Biochemist: What surface does this nanobody cover on its target, a bacterial carbohydrate-binding domain-containing protein?

Target: MAIDGRLNEKAWKQAAWTDAFVDIEGDKKPLPLQETRVKMLWDNQYLYIAAQIEEEHIWAYQDQKDQIVYLENDFEVFIDPDGDTENYYELEINAINNTFDLFLPKTYRKGGRAQLKWDIKGLKSAVSVDGTVNDAKDKDKRWIVEIAIPFASLATEDVQPVMPADGSEWRINFSRVNWQHEVGQDGRYSRKRNTKTGKIIPEYNWVWSPQGIINMHYPEYWGKLLFRDESAGKAR

Starting nanobody: QLQLVESGGGLVQAGGSMRLSCAASGTITDYLMGWHRQAPGKQRELVAKIYDDDTSYDDSVKGRFTISRDNTKNTVYLQMNSLKVEDTAVYYCAAYILQNKSGAYWGQGTQVTVSS

Computed backbone of the complex, before any changes:
Amino acid sequence: MAIDGRLNEKAWKQAAWTDAFVDIEGDKKPLPLQETRVKMLWDNQYLYIAAQIEEEHIWAYQDQKDQIVYLENDFEVFIDPDGDTENYYELEINAINNTFDLFLPKTYRKGGRAQLKWDIKGLKSAVSVDGTVNDAKDKDKRWIVEIAIPFASLATEDVQPVMPADGSEWRINFSRVNWQHEVGQDGRYSRKRNTKTGKIIPEYNWVWSPQGIINMHYPEYWGKLLFRDESAGKAR
Amino acid sequence: QLQLVESGGGLVQAGGSMRLSCAASGTITDYLMGWHRQAPGKQRELVAKIYDDDTSYDDSVKGRFTISRDNTKNTVYLQMNSLKVEDTAVYYCAAYILQNKSGAYWGQGTQVTVSS
């Protein structure tokens, strides 16, 4: 499987899209202004994730490893390989293919602390853009994320990888951070500020499985990923 | 609510050094702490961040700036060496809540002016 940000392979064309993302607070908020959908596949080595992300203004300046990617628009993956709500992983990626990842032994509310030095060894990722990055003079259409995560990489010194088989079930969720934008006199994008208070207008959090609260770190509310020998991952 | 107060800014000649301090009103252990700067007419940009002992820097300041913290004093520092005119900006301290993207606390900023 080529990881090039193009979803034109036969396997991808046969994989089903998820339902469109919703607000992290579920039906208490309007439907997202811009659609997001995901496809998943797997083989004996990798979990494959593809995201189609509609966005009229594609911008990303965070281009250095381990920068705080969510200070700009990003796509995020949350994985709990054995579904026990502990020992789970987070990956964030922006429109210029910069990534940020971490491991959590348990949720923050249970006293967990993020291990930011943890990296997905052997991660493959690519982003393609239908539009222009960092050009405020046009409207863009979408960006496409393609990710391959080695199952063996979902491990630490103390946590062994969980290798899926037919019938395995993981917990997984996806998030898209979307900031309202403004464009300065220099033509650069930035996060929009409230003109009365001067504060950054809070982000939208558009997700596959709603959490009911603005917090992705409730794995018990994530979706379920069922592995089947038909070679296509299915999310519920 | 965590309150952050920056200090230590001022006027310095190019090539000089300066140390900024960010005093927090409570425990900072669980926050990703960062220093940002905003030059006139420019957007605010991340300069350095620290979580536990893990630090990261923008390429423009690597080797010249050092972020550190003292948890017993709830204080984060930015040691700035070999200062350039391009480093002139208002410097802001931030505390990020890793579990909530919109949950950040900001200080009011301290001016750093580097003259040639």
């Amino acid at each position: 499987m080529a990881i090039d940000g193009r979803l034109n392979e036969k396997a991808w064309k046969q994989a089903a899209w998820t339902d469109a993302f919703v607000d992290i607070e579920g039906d208490k908020k309007p439907l997202p202004l811009q659609e997001t959908r995901v496809k998943m596949l797997w083989d004996n080595q990798y979990l494959y994730i593809a995201a189609q992300i509609e966005e009229e203004h594609i911008w990303a300046y965070q281009d250095q490893k381990d920068q705080i990617v969510y200070l700009e628009n990003d796509f995020e993956v949350f994985i709990d390989p054995d579904g026990d709500t502990e020992n789970y992983y987070e990956l964030e990626i922006n429109a210029i293919n910069n990534t940020f990842d971490l491991f959590l032994p348990k949720t923050y509310r249970k006293g967990g602390r993020a291990q930011l030095k943890w990296d997905i060894k052997g991660l493959k990722s690519a982003v393609s853009v239908d539009g222009t990055v960092n050009d405020a003079k046009d409207k863009d259409k979408r960006w496409i994320v393609e990710i391959a995560i080695p199952f063996a990489s979902l491990a630490t010194e103390d946590v062994q990888p969980v290798m899926p088989a037919d019938g395995s079930e993981w917990r997984i969720n996806f998030s898209r951070v979307n900031w309202q934008h403004e464009v300065g006199q220099d033509g650069r994008y930035s996060r929009k500020r409230n003109t009365k208070t001067g504060k950054i207008i809070p982000e939208y959090n558009w997700v596959w499985s709603p959490q009911g609260i603005i917090n992705m770190h409730y794995p018990e509310y994530w979706g379920k990923l069922l592995f089947r020998d038909e070679s296509a991952g299915k999310a519920r | 609510q965590l309150q952050l107060v920056e200090s230590g800014g001022g006027l310095v000649q190019a090539g000089g050094s300066m140390r900024l301090s960010c005093a927090a009103s409570g425990t900072i252990t669980d926050y990703l702490m960062g220093w940002h700067r905003q030059a006139p007419g420019k957007q605010r940009e991340l300069v350095a961040k620290i979580y536990d002992d893990d630090t990261s820097y923008d390429d423009s300041v690597k080797g010249r700036f050092t972020i550190s913290r003292d948890n017993t004093k709830n204080t984060v520092y930015l040691q700035m060496n070999s200062l350039k005119v391009e480093d002139t900006a208002v410097y802001y301290c931030a505390a990020y809540i890793l579990q909530n993207k919109s949950g950040a606390y900001w200080g009011q900023g301290t001016q750093v002016t580097v003259s040639s």

Structural biologist: A patch of strands, the loops around them and a little helix, mixing charged, aromatic and aliphatic side chains. All structures and binding effects here are computed, not measured. Numbering is sequential along each chain, not by an antibody scheme.

Biochemist: Is the mutant with L to F at both positions 32 and 98 tighter or looser than the start?

Structural biologist: Far looser, by prediction. Binder L32 in CDR1 rests against target I68, and L98 in CDR3 against target Y108. The rings may be too bulky, but the mutant cannot be placed reliably, and neither change can be blamed alone.

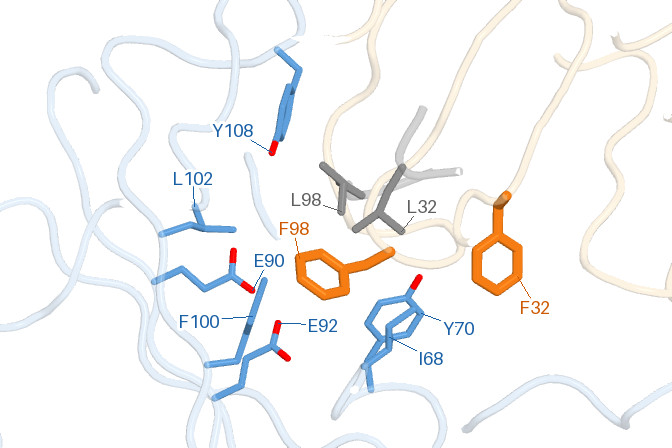
L to F at positions 32 and 98 near target I68 and Y108, with old side chains gray, new ones orange and target residues blue. Each close-up shows one of several predicted models, with close polar atoms joined by dashes; the text goes by what most predictions agree on, which may be fewer bonds.

Biochemist: True or false: Y to L at position 51 would favor binding.

Structural biologist: False; it is expected to weaken binding. This CDR2 tyrosine lies against target A114 and L116 and hydrogen-bonds to the A114 backbone. Leucine's placement is uncertain, but its side chain cannot make that bond.

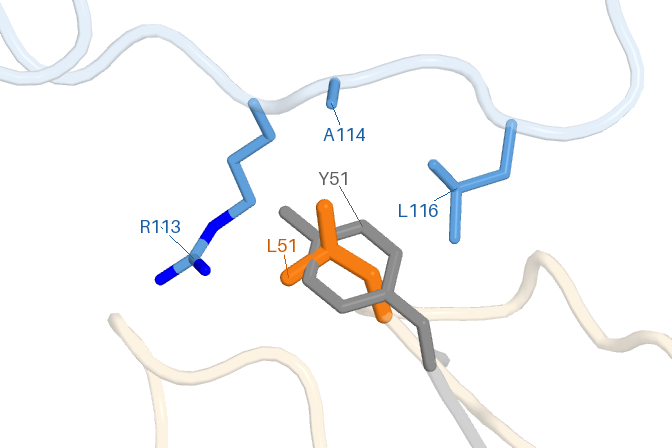
Y to L at position 51, with target R113, A114 and L116.

Biochemist: Does K to P at position 101 reduce binding?

Structural biologist: Yes, predicted binding falls. Binder K101 in CDR3 forms salt bridges with target E76, E90 and E92 and touches Y70, V177 and E203. No dependable pose emerges for proline, which has no charge to offer that acidic cluster.

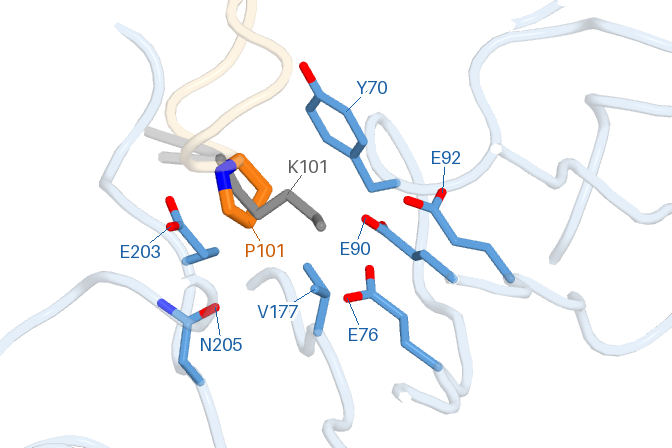
K to P at position 101, with target E76, E90 and E92.

Biochemist: How does Y to P at position 51 stack up against the running best?

Structural biologist: Far behind in predicted binding, with no trustworthy pose. Proline lacks the aromatic ring and hydroxyl that suit target A114 and L116, and it may also distort CDR2.

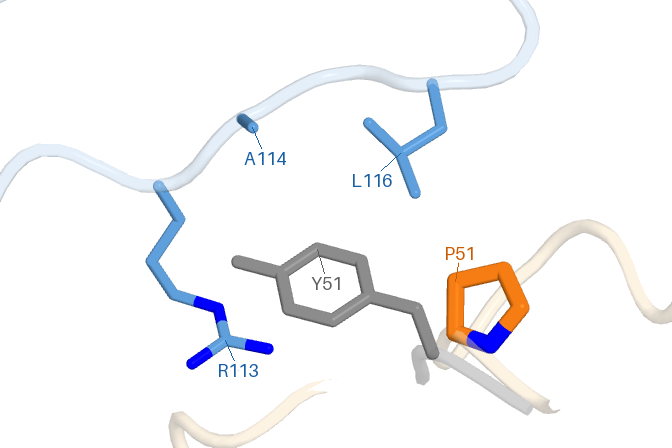
Y to P at position 51, laid onto the earlier pose beside target A114 and L116.

Biochemist: Does D to E at position 52 improve or worsen binding?

Structural biologist: It worsens computed binding. Binder D52 in CDR2 forms a salt bridge with target R113. Glutamate keeps the charge and adds a carbon, so charge alone seems insufficient, though the mutant's geometry is unresolved.

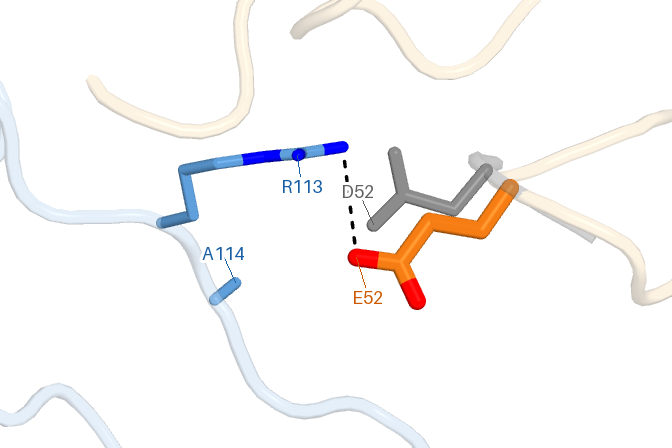
D to E at position 52, with target R113 and A114.

Biochemist: Is N to A at position 100 a favorable change?

Structural biologist: It is predicted to be neutral. This CDR3 asparagine only grazes target I214, and alanine makes no lasting contact, so little seems at stake. The start remains the running best.

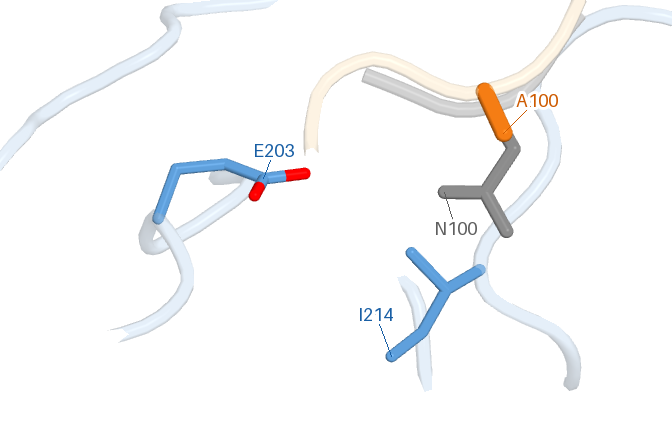
N to A at position 100, with target E203 and I214.

Biochemist: Take D to I at position 52 with D to Q at position 54. Tighter or looser?

Structural biologist: Tighter in the prediction, making this the running best. In CDR2, I52 trades the salt bridge with target R113 for packing against it. Position 54 moves from touching target K117 to contacting L116 and hydrogen-bonding to the backbone of A114 and L116. Binder T29 loses its backbone hydrogen bond to target R113, but together the changes apparently outweigh that.

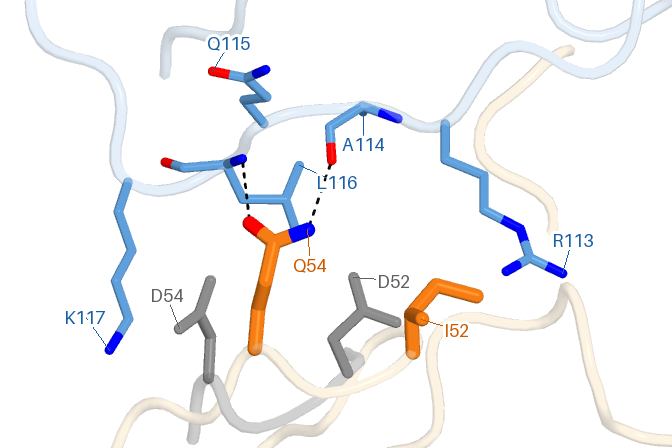
D to I at position 52 and D to Q at position 54, with target R113 through K117.

Biochemist: True or false: I to Y at position 52 would favor binding.

Structural biologist: True, as modelled, and the tyrosine is carried forward. It also lies against target R113, and a flat ring may suit arginine's flat, charged end better. The gain comes although binder D30 loses its salt bridge to that arginine.

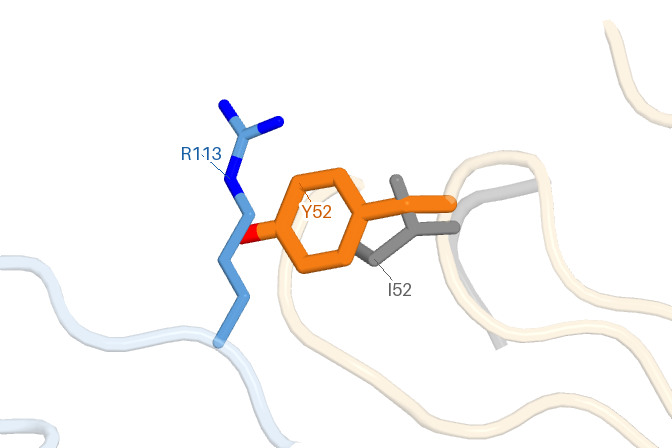
I to Y at position 52, with target R113.

Biochemist: Does Y to D at position 52, with K to Y at position 101, reduce binding?

Structural biologist: Yes, the predicted drop is large, and the pose is unreliable. The ring against target R113 and the charge facing target E76, E90 and E92 both disappear, so both changes may contribute.

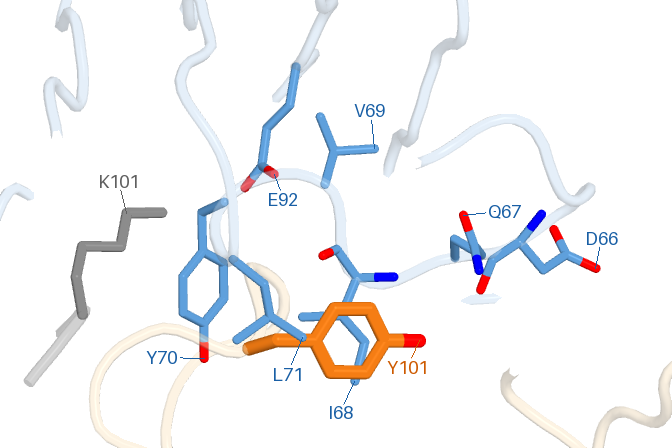
K to Y at position 101, laid onto the earlier pose near target Y70 and E92.

Biochemist: How does G to D at position 103 compare with the running best?

Structural biologist: Far ahead in computed binding, so it takes over. The CDR3 glycine has no steady contact, whereas aspartate forms a salt bridge with target R191 and nestles against W179 and I200, which probably drives the gain. Elsewhere, binder L46 meets target I68, binder Q99 hydrogen-bonds to target N215, and binder R44 nears the like charge of target R193. Hydrogen bonds to target Q64 and Y70 are lost, as is binder K101's contact with target E203.

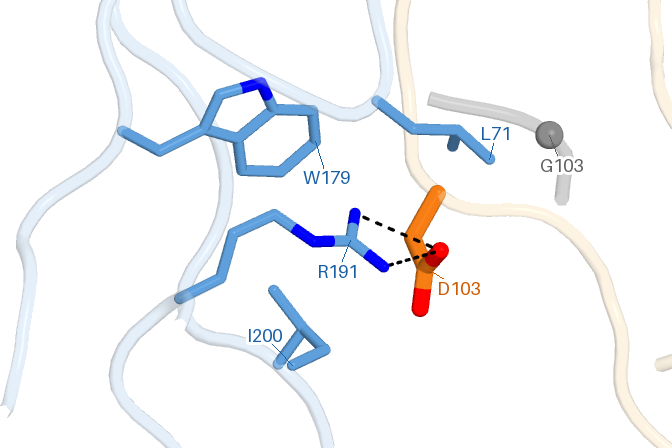
G to D at position 103 near target W179, R191 and I200, with the old binder laid onto the new pose.

Biochemist: Does Q to M at position 54, with Y to M at position 96, improve or worsen binding?

Structural biologist: It worsens predicted binding greatly. Binder M54 touches target L116 but loses glutamine's hydrogen bonds to the target backbone. In CDR3, M96 keeps tyrosine's contacts with target I68 and L71 and adds Y70. The missing bonds are a plausible cause, but so is the missing ring.

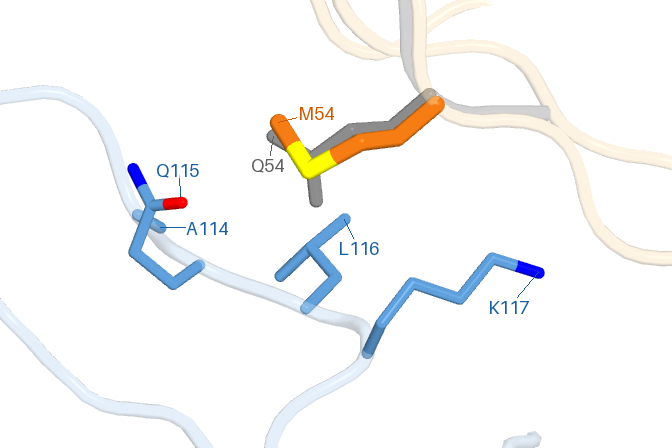
Q to M at position 54, with target A114 and L116.

Biochemist: Is Y to F at position 96, with Q to A at position 99, favorable?

Structural biologist: No, it is modelled as unfavorable. Binder F96 still meets target I68 and L71. In CDR3, A99 still touches target Y108 but loses the hydrogen bond to N215, and binder L46 leaves target I68. Either removed polar group could matter.

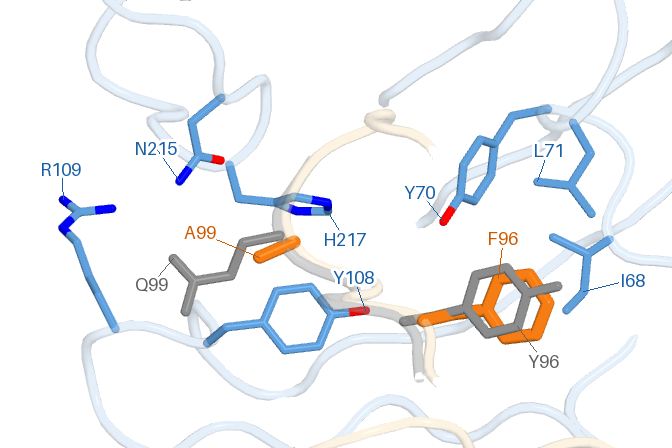
Y to F at position 96 and Q to A at position 99, with target I68, L71, Y108 and N215.

Biochemist: Is the mutant with Y to S at position 51 tighter or looser?

Structural biologist: Much looser by prediction, with no credible pose. Serine keeps a hydroxyl but is probably too short to reach the target A114 backbone or cover R113 and L116 as tyrosine does.

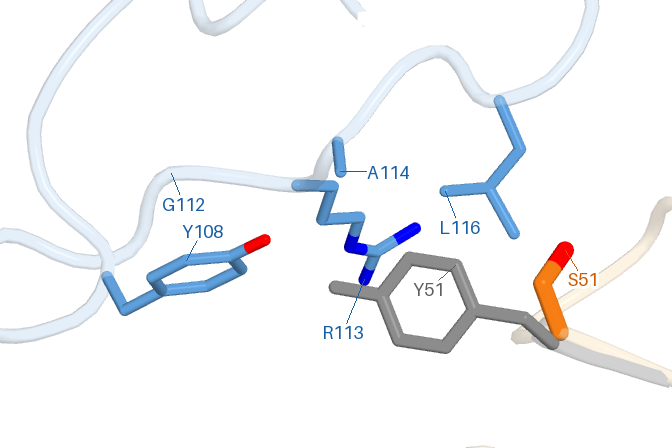
Y to S at position 51, laid onto the earlier pose beside target R113, A114 and L116.

Biochemist: True or false: Y to I at position 52, with D to G at position 58, would favor binding.

Structural biologist: False; expected binding is about level, so the running best stays. Binder I52 still contacts target R113, and position 58 in CDR2 only brushes target Q64 either way. Binder D30 regains its salt bridge and binder K49 settles against target D66, while hydrogen bonds to target K117 and N215 go. These shifts may offset tyrosine's earlier advantage.

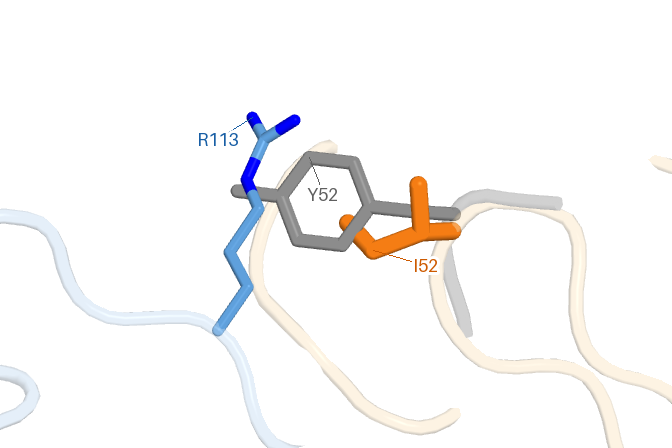
Y to I at position 52, with target R113.

Biochemist: Does L to V at position 98, with D to M at position 103, reduce binding?

Structural biologist: Yes, sharply, in the prediction. Binder V98 still reaches target Y108, but M103 gives up target R191, W179 and I200. Binder Y51 and Q99 also lose their hydrogen bonds. The lost salt bridge is a likely contributor, though valine may share the blame.

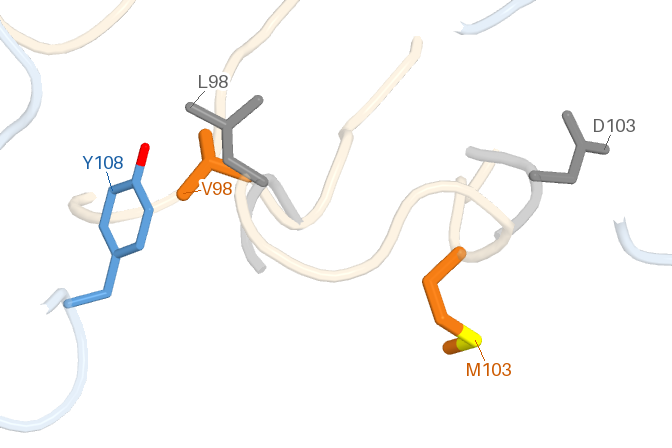
L to V at position 98 and D to M at position 103, with target Y108 and the old binder laid onto the new pose.

Biochemist: How does L to F at position 32, with Y to W at position 52, stack up?

Structural biologist: Behind the running best in modelled binding. Binder F32 presses on target I68 and L116, which leucine now only skims, and W52 stays against target R113. Binder Q99 loses its bond to target N215, but the contacts do not clearly explain the decline.

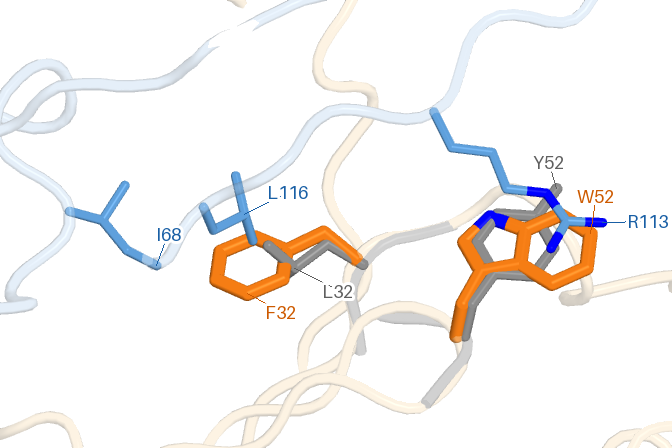
L to F at position 32 and Y to W at position 52, with target I68, R113 and L116.

Biochemist: Does K to T at position 101 improve or worsen binding?

Structural biologist: It makes predicted binding far worse, leaving no reliable pose. Short, neutral threonine presumably cannot replace lysine's salt bridges to target E76, E90 and E92.

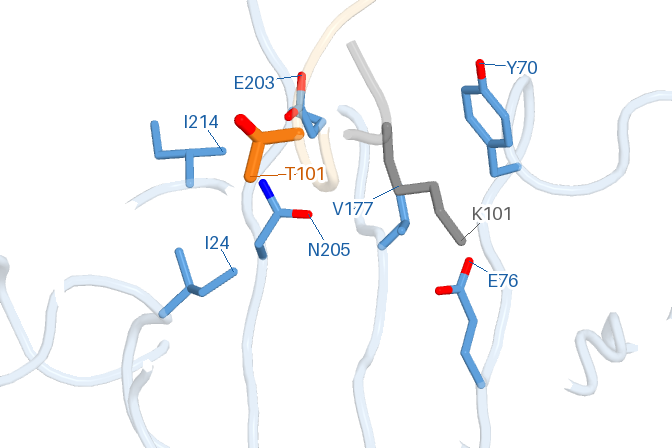
K to T at position 101, laid onto the earlier pose near target Y70, E76 and V177.

Biochemist: Which design comes out best overall?

Structural biologist: The one with D to Y at position 52, D to Q at position 54 and G to D at position 103. Its predicted binding is far better than the start's, and its interface is modelled with confidence.

Final nanobody: QLQLVESGGGLVQAGGSMRLSCAASGTITDYLMGWHRQAPGKQRELVAKIYYDQTSYDDSVKGRFTISRDNTKNTVYLQMNSLKVEDTAVYYCAAYILQNKSDAYWGQGTQVTVSS

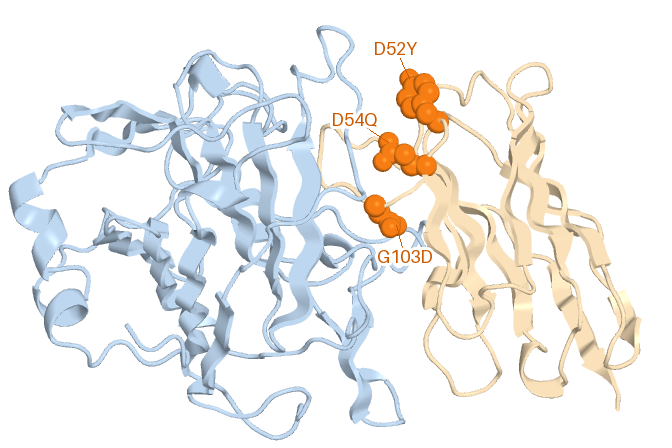
The final complex, target pale blue and binder pale orange, with side chains that differ from the start as orange spheres.

Biochemist: What does this target want from a binder?

Structural biologist: The predictions favor two complementary charges in CDR3: lysine at 101 for target E76, E90 and E92, and aspartate at 103 for target R191. In CDR2 they favor tyrosine at 51, for packing and a hydrogen bond to the target A114 backbone, and tyrosine, or perhaps isoleucine, at 52 against target R113.

Paired changes give less certain support to hydrogen-bonding glutamines at 54 and 99, tyrosine at 96 against target I68 and L71, and leucine at 98 against target Y108. The predictions argue against removing the charge at 101, shrinking the side chain at 51 or placing an acid at 52, and more tentatively against phenylalanine at 32.